The target is a DUF3806 domain-containing protein from Micrococcales, and the sequence used here may be just one domain of it. Its binding site combines a helical surface, an exposed strand and nearby loops.

Target sequence: MGASLQPVVEPLGEDERARIAAALAALGAEGVEVDDLHSLGAGLDRAYASWSEAPEGARPDHAAVVERYALGIGEHLDRHTDLDWQVVTDVFGTDLALTEGFKGSFVVVPHNLVAGRWMRGETGWVEPVVGHIVRRRNRR

Starting design, a 64-residue minibinder: MMLDLLEELFKEDGDTSPTAQGFIMRFVGQNFLKPLTEKEIREEAKKLKKLVKAFKKNPVVTYV

Predicted structure:
Amino acid sequence: MGASLQPVVEPLGEDERARIAAALAALGAEGVEVDDLHSLGAGLDRAYASWSEAPEGARPDHAAVVERYALGIGEHLDRHTDLDWQVVTDVFGTDLALTEGFKGSFVVVPHNLVAGRWMRGETGWVEPVVGHIVRRRNRR
Amino acid sequence: MMLDLLEELFKEDGDTSPTAQGFIMRFVGQNFLKPLTEKEIREEAKKLKKLVKAFKKNPVVTYV
């Protein structure tokens, strides 16, 4: 049975909690309210617009921006759904995820959401996409 | 770019399933900063298709 296609799921350690705390502090410094999907979406859209309009040599490291908003979105899901932060390791690597943590469960990897849409230059997606997840998981 | 090419390569096989999308996005999330060439992306797509096929026979999570 391909030893296991199931991801290894582990609780957060100290390093992961520190990454999340740092991202939340940076978002707070920008005036972004993590509990408000509209605020998160507007913040991410502003960051993309600024990044895409800057001369190539002056662009901020978009890995850091992706991390910041991925962790902000993930924290929103942790606070407002029945999904919990966990560390997920699979054949692609290790990442922070929001999941139920059992076989067949739903796994959200916020870095995937942000990175993919950043690549496409998509804006305005956080509230509808993440809001859909919240509505579906908030009714237990 | 990486995401568009991967989606096109799976579409050529007729695979637009949620499983394929989840694995594509998982790969992109781990690799979006890497300057992969088109040739390298095509090679990774072959590996990814094998993983998707194996996963469909024994699904253990849903990636979003």

At the start, the binder's first helix lies against target Met119 and Arg120. Its second and third helices meet the target loop carrying Phe92, which is flanked by the acidic Asp90 and Asp95, and its C-terminal strand pairs with the target backbone at Ser105 and Val107. All structures and outcomes described here come from computational models, and none has been checked by experiment. Each variant carries one binder mutation and is compared with the current lead, the best design up to that point.

The mutation p.Gln30Lys, in the binder's second helix, gives a predicted gain. Gln30 rests against target Phe92 and hydrogen-bonds to Asp95. Lysine keeps the Phe92 contact, forms a salt bridge with Asp95 and adds a hydrogen bond to the backbone of Thr94. A positive charge on a long, flexible side chain probably suits this acidic spot better than a neutral amide does. This variant becomes the current lead.

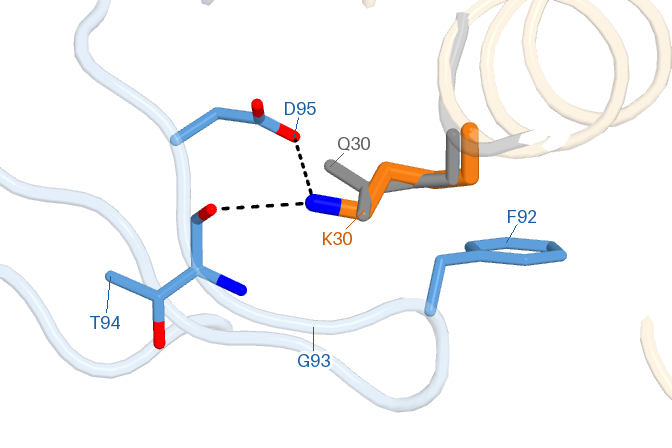
Close-up of p.Gln30Lys with target Phe92, Gly93, Thr94 and Asp95, showing the old side chain in gray, the new one in orange and target residues in blue. Dashes in these pictures mark polar contacts in a single prediction; the text follows the consensus of the predictions, so the two can differ.

With p.Tyr63Arg, in the binder's strand, predicted binding is far weaker. Tyr63 hydrogen-bonds to target Asp90 and lays its ring against Val107. Arginine could in principle pair with the aspartate, but the model cannot place this variant reliably, so its contacts are unknown. The position may need a rigid aromatic ring with a polar tip. Tyr63 stays.

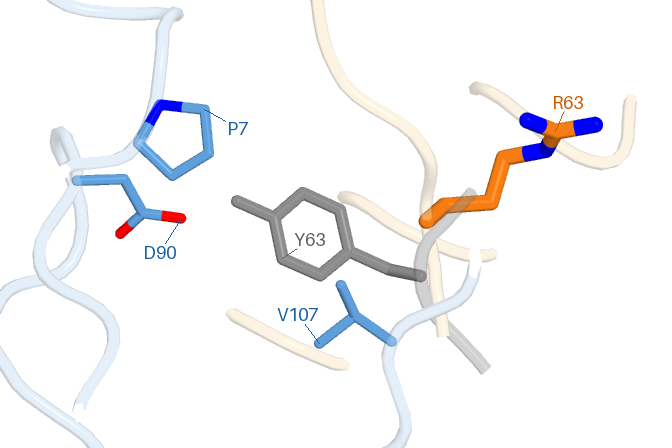
The p.Tyr63Arg mutation beside target Pro7, Asp90 and Val107.

In the first helix, p.Met2Tyr ranks about level with the current lead. Both side chains lie against target Met119, so the ring seems to offer nothing beyond what methionine provides. Binder Leu33 also loses contact with target His62, at no evident cost. The mutation is not kept.

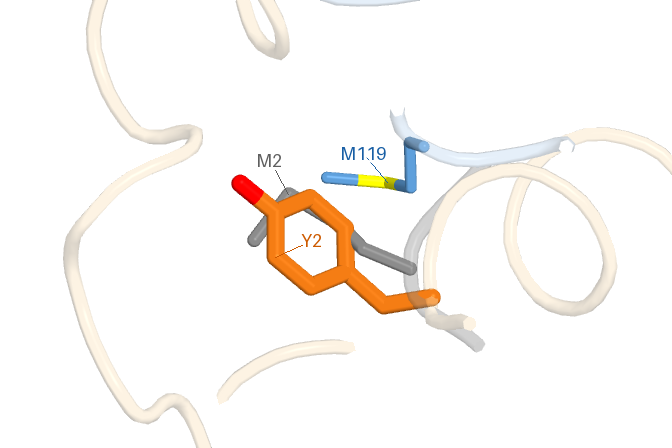
Binder p.Met2Tyr next to target Met119.

At the binder's N-terminus, p.Met1Asn outperforms the current lead in silico. Met1 touches target Met119 and Arg120. Asparagine gives up Arg120 but stays against Met119 and hydrogen-bonds to its backbone, while binder Lys30 gains contact with target Gly93. The new hydrogen bond plausibly fixes the end of the chain more precisely than nonpolar contact alone. Asn1 joins Lys30 in the current lead.

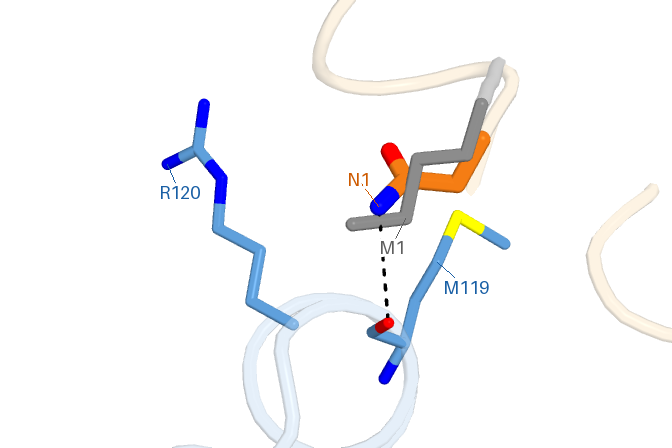
Target Met119 and Arg120 around p.Met1Asn.

The variant p.Phe55Asn, in the third helix, brings a large predicted gain. Phenylalanine and asparagine both contact target Leu5, so the local picture does not explain it. Elsewhere, binder Phe23 reaches Leu5, Arg26 adds contact with Asp95, and Phe27 adds contact with Phe92. Binder Val60 loses its backbone hydrogen bond to target Gly104, and Val61 loses contact with Val107. Removing the bulky ring may let the second helix settle more closely against the target. Asn55 is carried forward.

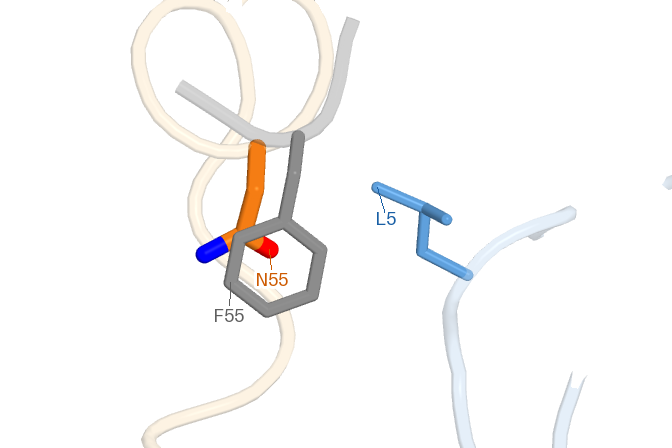
The p.Phe55Asn mutation with target Leu5.

Predicted binding is essentially unchanged by p.Thr62Ser, in the strand. Thr62 makes backbone hydrogen bonds with target Ser105 and Val107 and touches Phe106. Serine, one methyl group smaller, loses Phe106 but preserves the strand pairing, which is probably the more important contribution. The current lead retains threonine.

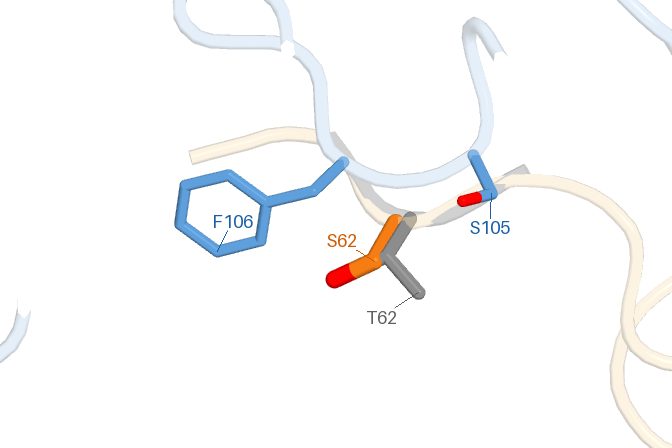
A view of p.Thr62Ser with target Ser105 and Phe106.

By the score, p.Ala54Lys in the third helix is on a par with the current lead. Alanine only grazes target Leu5, whereas lysine lies against it and hydrogen-bonds to the backbone of target Ala3. These contacts involve the target's N-terminal end, which may be too mobile to reward them. Ala54 remains.

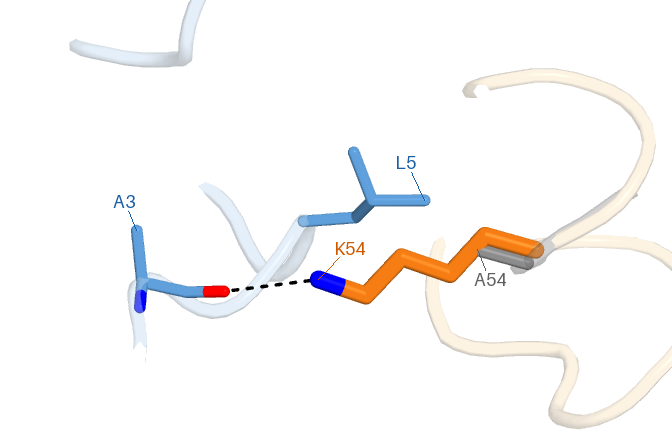
Binder p.Ala54Lys near target Ala3 and Leu5.

The mutation p.Leu51Thr, also in the third helix, produces a predicted loss. Leucine fits against target Leu5, Val91 and Phe92, and the shorter, more polar threonine scarcely reaches them. Other contacts go too: binder Phe23 with target Leu5, Leu33 with His62, and Tyr63 with Phe92. Threonine likely leaves this hydrophobic cluster underfilled, and Leu51 is kept.

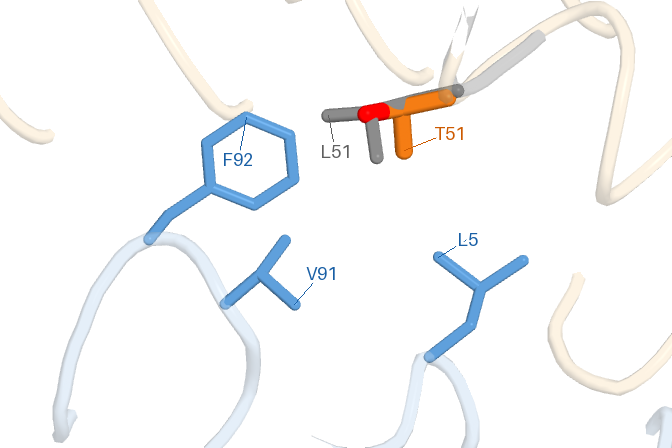
Target Leu5, Val91 and Phe92 around p.Leu51Thr.

In the strand, p.Thr62Lys makes no appreciable difference in silico. Like threonine, lysine pairs through its backbone with target Ser105 and Val107 and touches Phe106. Together with the serine variant, this suggests that the main chain matters here more than side-chain size or charge. The current lead is unchanged.

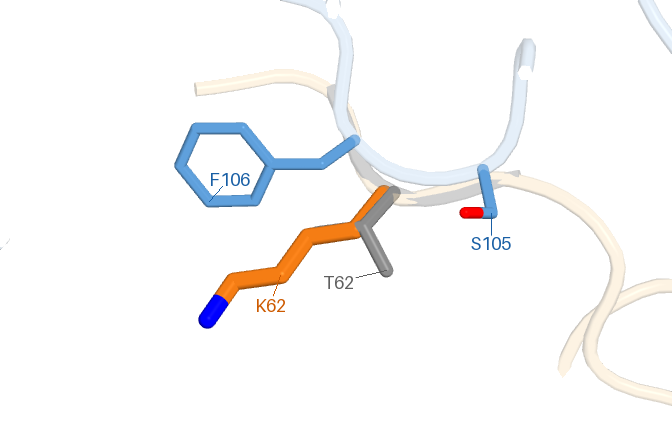
The p.Thr62Lys mutation alongside target Ser105 and Phe106.

The second-helix variant p.Phe23Leu is inferior by the score. Leucine still contacts target Leu5 and Phe92, as phenylalanine does, but the surrounding interface shifts. Binder Lys30 loses target Gly93, Leu33 loses His62 and Tyr63 loses Phe92, while Val61 gains Val107 and Tyr63 gains Val109. The broad, flat ring may support the packing around Phe92 better than a smaller branched chain can. Phe23 stays.

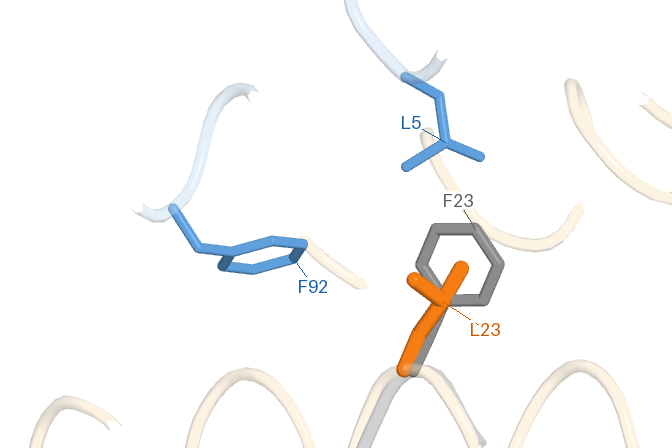
Close-up of p.Phe23Leu with target Leu5 and Phe92.

With p.Glu7Asp, in the first helix, the ranking holds steady. The shorter acid keeps glutamate's salt bridge to target Arg120. Binder Asp4 loses its own bridge to that arginine, while Leu3 gains contact with target Met119, so the changes may offset each other. The mutation is not adopted.

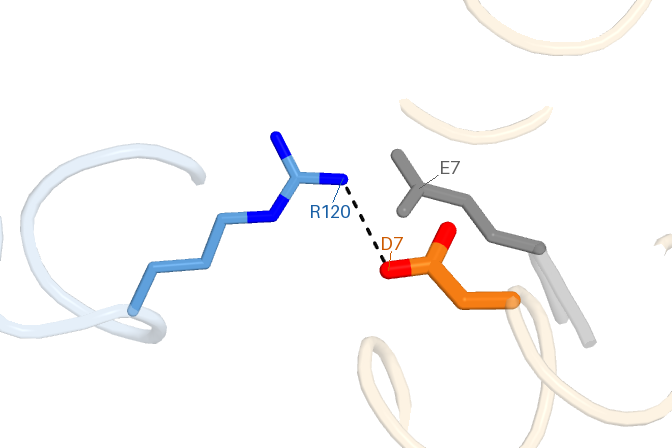
Binder p.Glu7Asp beside target Arg120.

At the N-terminus, p.Asn1Ile ranks lower than the current lead. Isoleucine still touches target Met119, but the hydrogen bond to its backbone disappears. Further away, binder Lys30 gains contact with target Asp95 and Leu33 loses His62. The result supports the idea that asparagine's value lies in its polar bond, and Asn1 is retained.

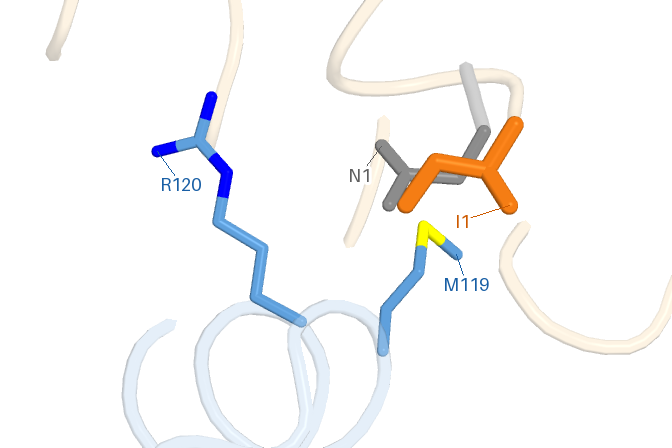
The p.Asn1Ile mutation with target Met119 and Arg120.

At the same position, p.Asn1Leu underperforms by a wide margin in silico. Leucine loses both the hydrogen bond and the packing with target Met119, making no stable contact with the target. Binder Asp4 also loses its salt bridge to Arg120, Lys30 loses Gly93 and Leu33 loses His62, although Lys30 gains packing with Asp95 and Val61 with Val107. An unanchored terminus may loosen the start of the first helix, which could explain why leucine fares worse than isoleucine. The current lead keeps Asn1.

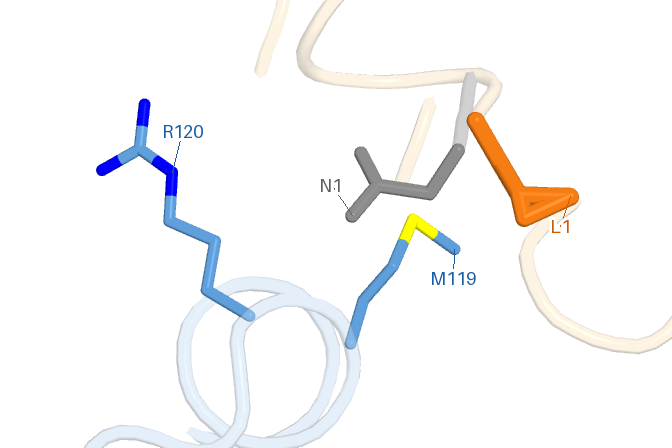
A view of p.Asn1Leu with target Met119 and Arg120.

The third-helix mutation p.Ala54Met yields neither a predicted gain nor a loss. Methionine turns alanine's glancing touch on target Leu5 into fuller contact. As with lysine, extra reach toward this part of the target appears to add little, and alanine stays.

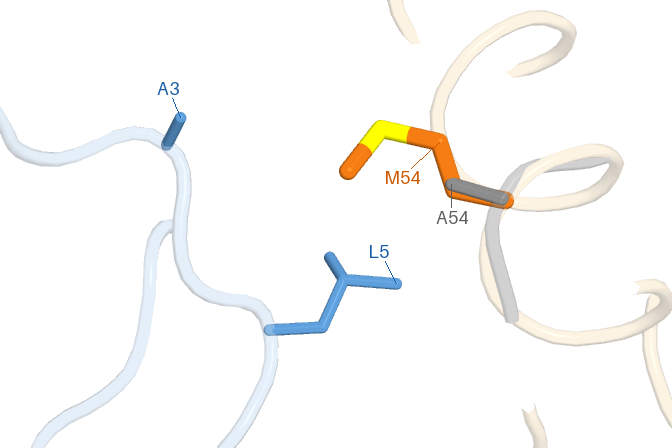
Target Ala3 and Leu5 near p.Ala54Met.

For p.Met2Lys, in the first helix, predicted binding is about the same. Lysine lies against target Met119 as methionine does, presumably through its aliphatic stem. Binder Phe32 gains contact with target Trp118 and Met119, while Met25 loses Asn112. With tyrosine also tolerated, position 2 looks permissive. Met2 remains.

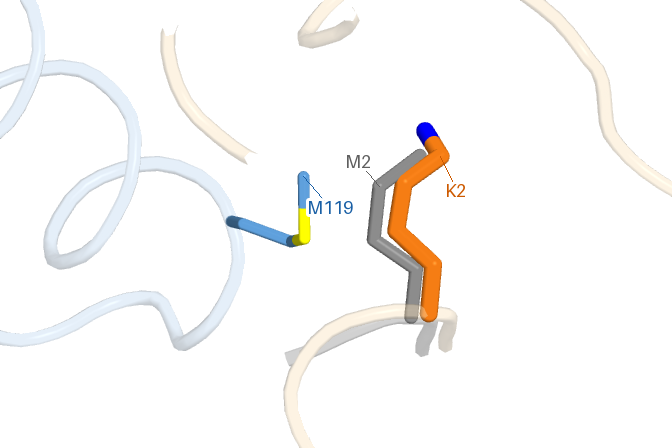
Binder p.Met2Lys against target Met119.

The variant p.Glu7Gln, in the first helix, ties with the current lead in silico. The salt bridge to target Arg120 becomes a neutral hydrogen bond. A polar partner seems sufficient here, perhaps because binder Asp4 already supplies a negative charge for that arginine. Glu7 is kept.

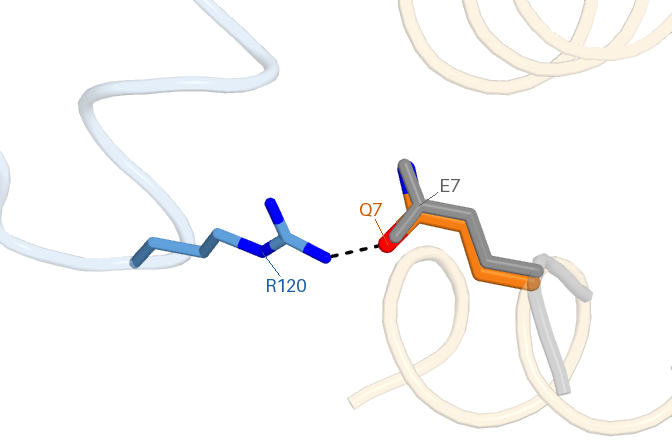
Close-up of p.Glu7Gln with target Arg120.

The best design overall combines p.Met1Asn, p.Gln30Lys and p.Phe55Asn. It ranks far higher than the starting design, and its interface is modelled with confidence.

Final sequence: NMLDLLEELFKEDGDTSPTAQGFIMRFVGKNFLKPLTEKEIREEAKKLKKLVKANKKNPVVTYV

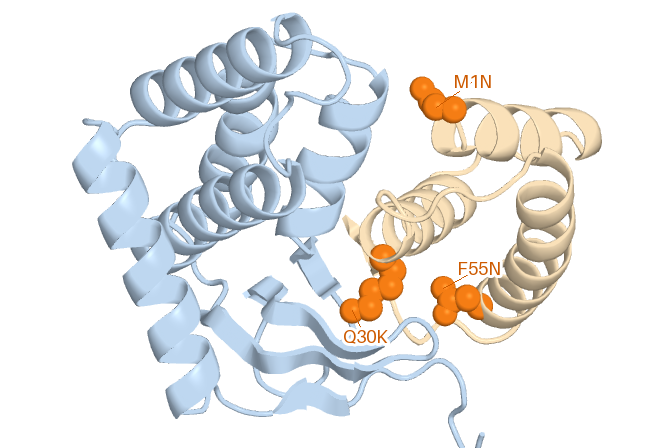
The whole final complex, with the target in pale blue, the binder in pale orange and the side chains that differ from the start as orange spheres.

For this target, the predictions favor a well-filled hydrophobic cluster around target Leu5, Val91 and Phe92. Binder Phe23 is preferred to leucine and Leu51 to threonine, with Phe27 and Leu48 also covering Phe92. At nearby position 55, the smaller, polar asparagine is strongly favored over phenylalanine. The neighbouring acidic residues suit positive partners, with Lys30 at target Asp95 and the unmutated Arg26 at both Asp90 and Asp95. That preference does not extend to position 63, where tyrosine links Asp90 to the nonpolar surface of Phe92 and Val107.

The models also favor asparagine at position 1, hydrogen-bonded to the backbone of target Met119, and they retain strand pairing through binder positions 62 and 64. Binder Phe32 and Leu33 cover the target helix near His62, though neither is varied here. Positions 2, 54 and 62 tolerate the side chains tried, and position 7 accepts an acid or an amide facing target Arg120. The predictions argue against hydrophobic residues at position 1, smaller replacements at 23 and 51, a return to phenylalanine at 55, and arginine at 63.